# Mutating an antibody Fv against a Lactobacillaceae oxidoreductase

The target is an NAD(P)-dependent oxidoreductase of the short-chain dehydrogenase/reductase (SDR) family, from Lactobacillaceae. The sequence used here may cover only one domain.

Target sequence: MSELTGKVAIVTGGSSGIGLATCQRLVKDGAIAISADLEAPEDSRIKFVKTDVTDQRSLQNLVETVVRQYHQIDILVANAGITEHKAGVADLDVANWQRVIDVDLTGVVLTDKYVVQQMVKQQSGSVINMSSILGCVKNLV

The site is mostly helical, with neighboring strands and a loop completing the surface. The binder is an antibody Fv, a pair of heavy-chain and light-chain variable domains.

Starting sequence: VH: QVQLVQSGAEVKKPGASVKVSCKAFGYTFTNHPIHWVRQAPGQGLEWVGWILPKNDLTNYAQKFQGRVTMTRDTSISTAYMELSRLRSDDTAVYYCARLPEFEDPKTIWGQGTMVTVSS VL: DIQMTQSPSSVSASVGDRVTIACRASESIYNDLNWYQQRPGKAPQLLIYAASNLQSGVPSRFSGSGSGTDFTLTINSLQPEDFATYYCQQDYESPLTFGGGTKLEIK

Numbering runs sequentially along each chain and follows no antibody scheme. The site centers on target Glu64, Val67, Arg68, Gln69 and Tyr70, in a helix, and His71, in the loop that follows. Target Ile32, Phe48, Gln118, Lys121 and Gln122 lie around them.

All structures and binding effects here are computed, not measured. Each round is compared with the parent sequence, meaning the best design so far.

## Round 1: heavy-chain F102R

F102R leaves the Fv a far weaker predicted binder. Phe102, in CDR-H3, rests against target Gln69 and Tyr70 and makes a backbone hydrogen bond to Gln69. Arginine replaces its flat ring with a flexible, charged chain, but the variant cannot be placed reliably, so no new contacts explain the loss. Phe102 stays.

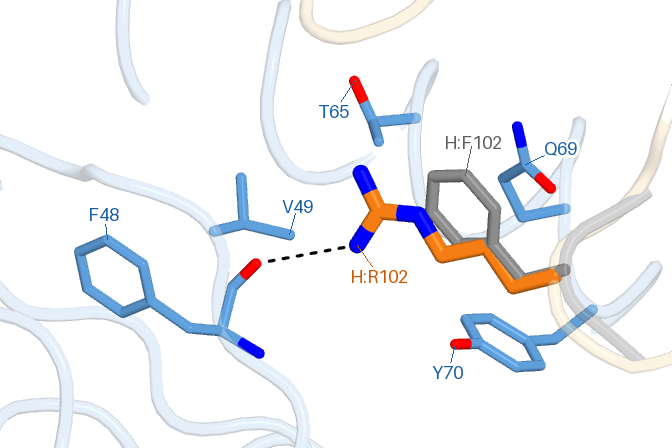
Heavy-chain F102R, with the old side chain gray, the new one orange, and target residues including Gln69 and Tyr70 blue. These views use one predicted model apiece and draw its polar contacts as dashes; the description keeps to bonds found in a majority of the models.

## Round 2: heavy-chain E101Y and light-chain Y92N

With E101Y and Y92N together, predicted binding is greatly diminished. Heavy-chain Glu101 lies against target His71 and hydrogen-bonds to it, while light-chain Tyr92 only grazes the target. The variant's position is uncertain. Disturbing the His71 contact is a plausible cause, but neither mutation is tested alone. Both are dropped.

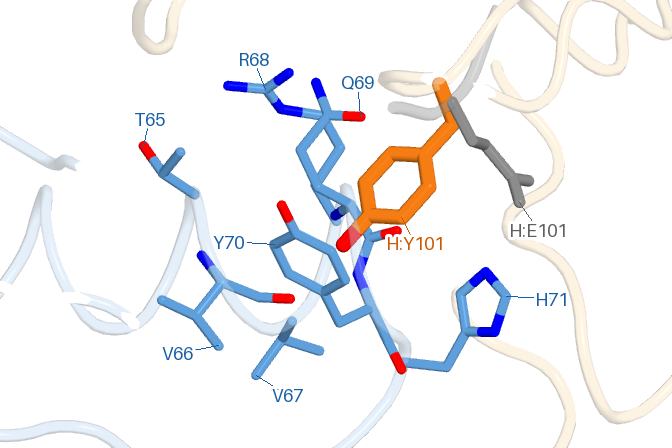
Heavy-chain E101Y, with the variant overlaid on the earlier design's pose, beside target Thr65 through His71.

## Round 3: heavy-chain N55Y

For N55Y, the computed verdict is favorable. Asn55, in CDR-H2, scarcely reaches target Lys121 and Gln122, whereas the larger tyrosine settles against Gln122. That added surface seems to outweigh losses elsewhere: heavy-chain Lys54 gives up its hydrogen bond to target Gln72, and heavy-chain Trp50 and Glu103 lose their packing with target Val67 and Ile32, respectively. N55Y joins the parent sequence.

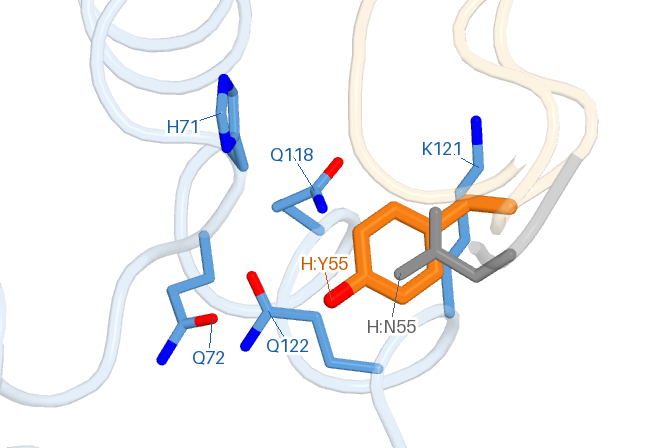
Heavy-chain N55Y near target Gln118, Lys121 and Gln122.

## Round 4: light-chain S94E

Introduced into this binder, S94E is a predicted setback. Ser94, in CDR-L3, hydrogen-bonds to target Glu64. Glutamate gains a salt bridge to target Arg68 but puts a negative charge beside Glu64, which also loses its hydrogen bond and packing with heavy-chain Trp50. These costs probably exceed what the salt bridge offers, and Ser94 stays.

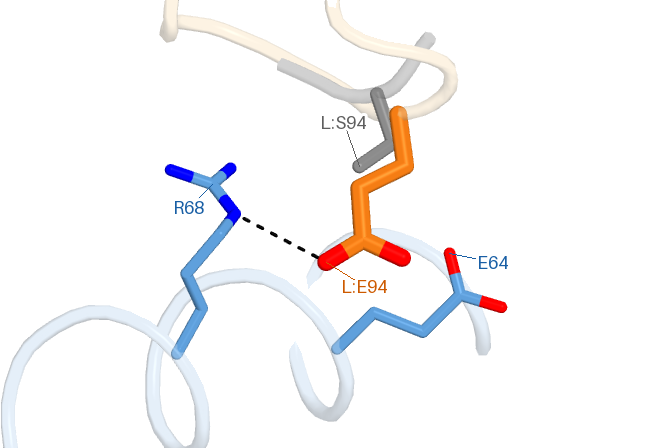
Light-chain S94E with target Glu64 and Arg68.

## Round 5: light-chain Y30D

Set against the parent sequence, the Y30D variant is modelled as a weaker binder. Tyr30, in CDR-L1, leans on target Phe48, which aspartate hardly touches. A short, charged side chain is likely a poor cover for that aromatic ring. Tyr30 is retained.

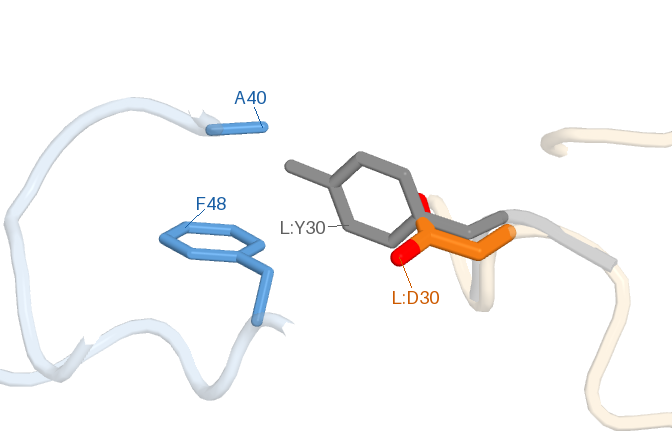
Light-chain Y30D with target Ala40 and Phe48.

## Round 6: heavy-chain P33A

P33A brings a large predicted loss in binding. Pro33, in CDR-H1, sits against target Arg68, while alanine holds no steady contact. Heavy-chain Phe102 gains contacts with target Ile32, Lys47 and Gln69, but these do not compensate. Proline may both supply a packing surface and hold the loop in shape, and it stays.

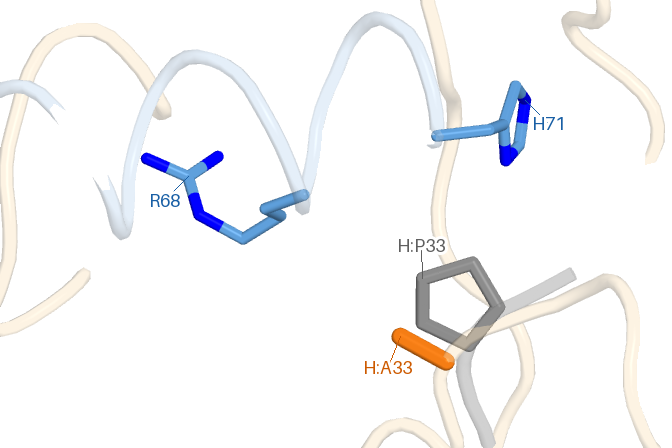
Heavy-chain P33A with target Arg68 and His71.

## Round 7: light-chain S94Y

S94Y is expected to leave the Fv a much weaker binder. Where serine hydrogen-bonds to target Glu64, the tyrosine variant gives no trustworthy model of the complex. The ring may be too bulky for this spot, though no contacts confirm that. The mutation is discarded.

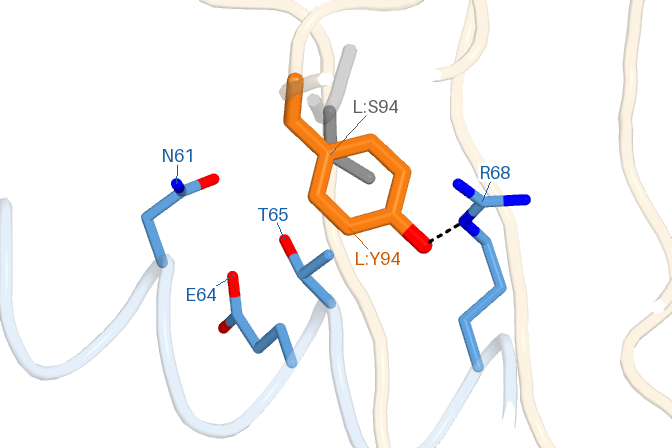
Light-chain S94Y with target Asn61, Glu64, Thr65 and Arg68.

## Round 8: heavy-chain E103I

In the presence of E103I, predicted binding is enhanced. Glu103, in CDR-H3, contacts target Tyr70. Isoleucine lies against both Tyr70 and His71, and its backbone hydrogen-bonds to that of target Gln69. A branched, nonpolar side chain plausibly suits these rings and helps the main chain settle. E103I is carried forward.

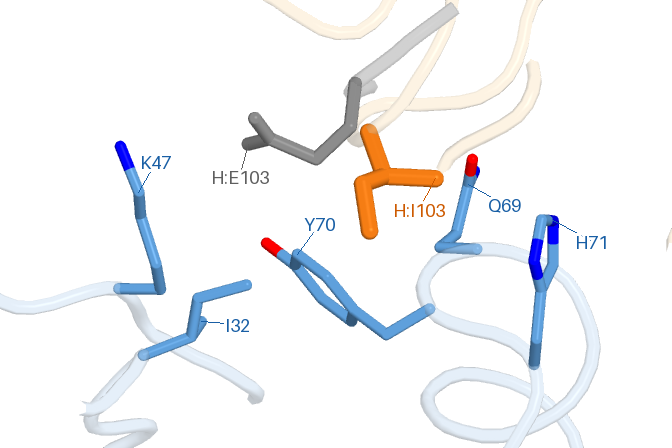
Heavy-chain E103I near target Gln69, Tyr70 and His71.

## Round 9: heavy-chain H32N and I103Q

For H32N with I103Q, the computed call is neutral. At heavy-chain position 32, packing against target His71 gives way to a hydrogen bond. Gln103 keeps target Tyr70 and picks up Ile32, but loses the His71 packing and the backbone bond to Gln69. The mutations may offset each other, or both may matter little. Neither is kept.

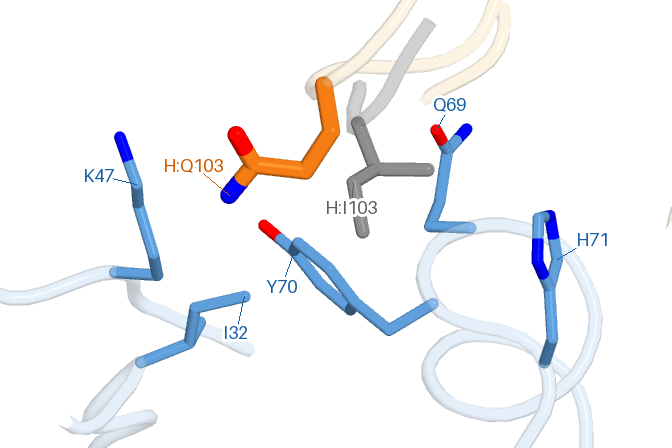
Heavy-chain I103Q near target Ile32, Gln69, Tyr70 and His71.

## Round 10: heavy-chain L57N and F102R

Introduced together, L57N and F102R are a predicted improvement. In CDR-H2, Leu57 touches target Val67; asparagine instead hydrogen-bonds to target Gln118, and heavy-chain Trp50 regains Val67. Arg102 preserves phenylalanine's contacts with target Gln69 and Tyr70 and adds a backbone-to-backbone hydrogen bond with Gln69.

F102R alone fares far worse in round 1, so its effect seems to depend on context, which now includes Tyr55, Asn57 and Ile103 in the heavy chain. Neither mutation can be credited separately, and both join the parent sequence.

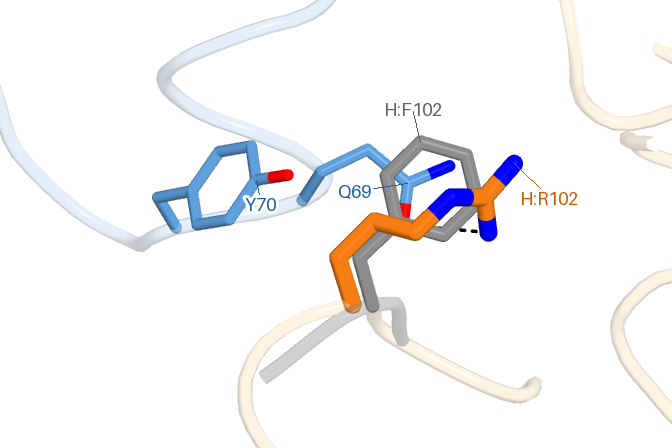
Heavy-chain F102R with target Gln69 and Tyr70.

## Round 11: heavy-chain Y55N

Compared with the parent sequence, the Y55N reversion is a far weaker predicted binder. Tyr55 by now rests on both target Lys121 and Gln122, while asparagine only brushes Gln122. Heavy-chain Ile103 also loses its backbone bond to target Gln69, suggesting that the ring helps seat the wider interface. Tyr55 stays.

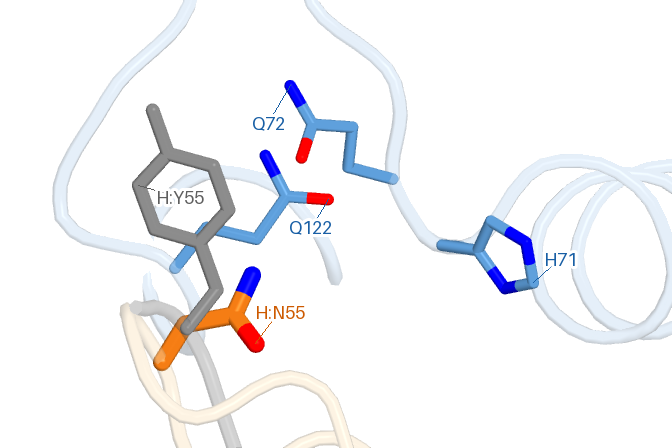
Heavy-chain Y55N, with the old binder overlaid on the new pose, near target His71, Gln72 and Gln122.

## Round 12: heavy-chain N31H

N31H leaves the Fv about as good a binder in the prediction. Both residues make a backbone hydrogen bond to target His71, which may explain why the side chain matters little at this CDR-H1 position. Asn31 is retained.

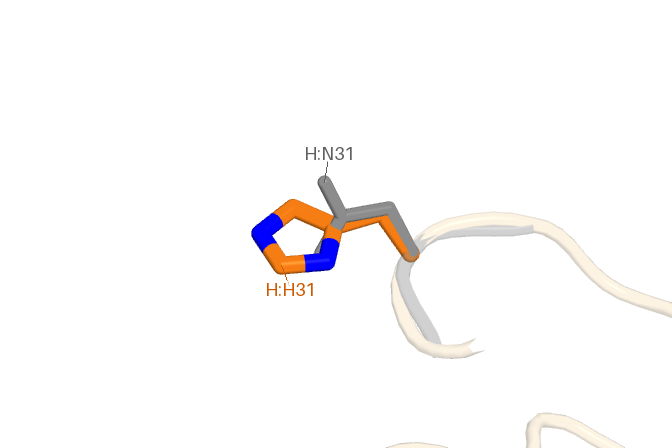
Heavy-chain N31H, with no target residue close enough to be drawn.

## Round 13: light-chain Y30E

With Y30E, modelled binding appears essentially unaffected. Glutamate, like tyrosine, lies against target Phe48. It has the same charge as the aspartate of round 5 but is one methylene longer, so reach may matter more than aromaticity, although the parent sequences differ. Tyr30 stays.

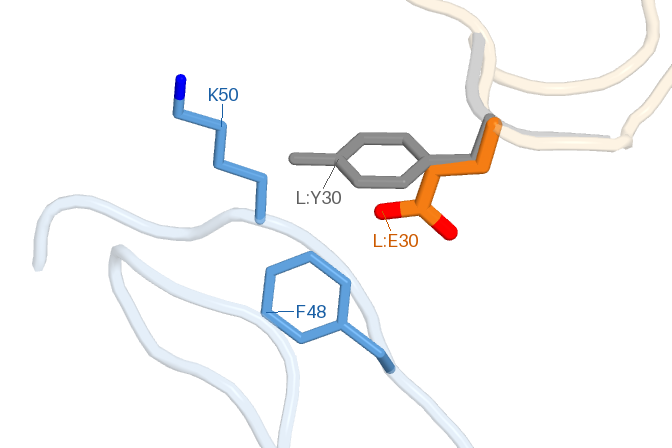
Light-chain Y30E with target Phe48 and Lys50.

## Round 14: light-chain Y92S

The predicted effect of Y92S is neutral. Tyr92, in CDR-L3, only skims target Lys50, Thr65 and Arg68, and serine skims the latter two. The ring apparently contributes little, and the parent sequence is unchanged.

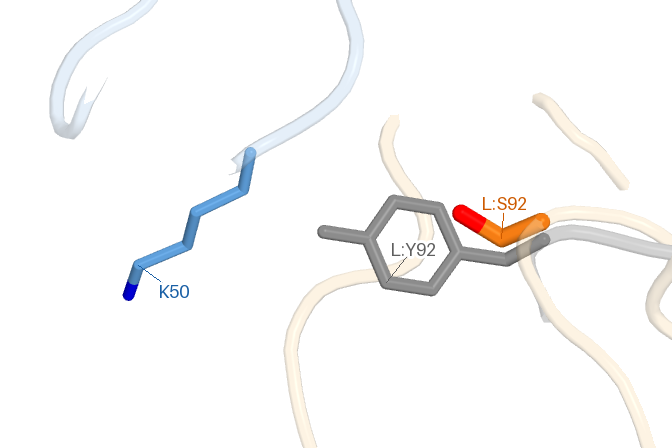
Light-chain Y92S with target Lys50.

## Round 15: light-chain S94A

In this binder, S94A is computed to be a neutral change. Alanine gives up the hydrogen bond to target Glu64 and makes only glancing contacts. That bond therefore seems dispensable, which points to size or charge as the trouble with tyrosine and glutamate. Ser94 is kept.

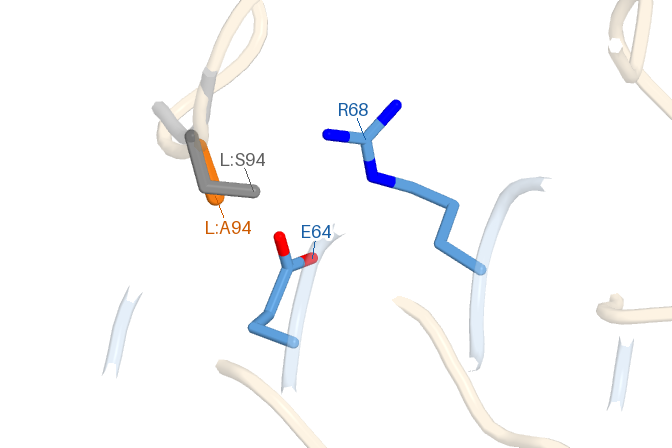
Light-chain S94A with target Glu64 and Arg68.

## The resulting design

The best design comes from round 10 and carries heavy-chain N55Y, L57N, F102R and E103I, with the light chain unchanged. It is predicted to bind far better than the starting Fv, and its interface is modelled with confidence.

Final sequence: VH: QVQLVQSGAEVKKPGASVKVSCKAFGYTFTNHPIHWVRQAPGQGLEWVGWILPKYDNTNYAQKFQGRVTMTRDTSISTAYMELSRLRSDDTAVYYCARLPERIDPKTIWGQGTMVTVSS VL: DIQMTQSPSSVSASVGDRVTIACRASESIYNDLNWYQQRPGKAPQLLIYAASNLQSGVPSRFSGSGSGTDFTLTINSLQPEDFATYYCQQDYESPLTFGGGTKLEIK

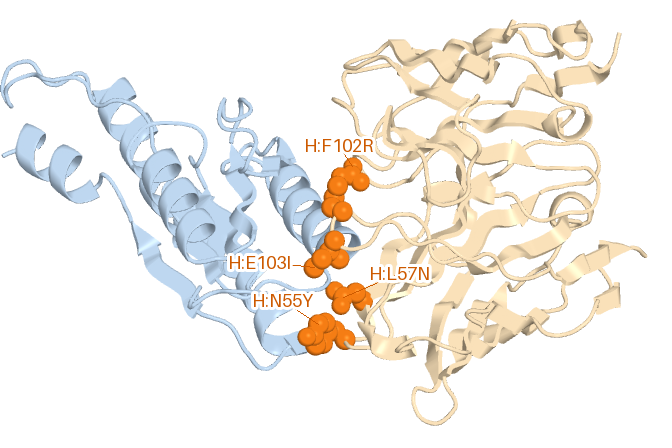
The whole final complex, with the target pale blue, the binder pale orange and side chains that differ from the start as orange spheres.

## What this target wants from a binder

The predictions favor a binder that covers the target from Glu64 to His71. Heavy-chain Pro33, His35 and Trp50 and light-chain Asp91 and Leu96 surround target Arg68, while Trp50 also hydrogen-bonds to Glu64. In CDR-H3, Glu101 offers target His71 a hydrogen bond, and positions 102 and 103 bond to the Gln69 backbone and cover Tyr70. Nonpolar isoleucine is preferred to glutamate at 103, though glutamine is tolerated alongside H32N.

Around this core, the predictions favor a large ring at heavy-chain 55 against target Lys121 and Gln122, a side chain long enough to reach target Phe48 at light-chain 30, and a small, uncharged residue at light-chain 94. Heavy-chain Asn57 and Arg102 are supported only as a pair. Heavy-chain 31 and light-chain 92 each tolerate the single mutation tried alone.

The changes to avoid are trimming heavy-chain Pro33 or Tyr55, shortening light-chain 30 to aspartate, and putting bulk or negative charge beside target Glu64. Heavy-chain Glu101 and position 102 call for caution, with any replacement judged in the sequence that will carry it.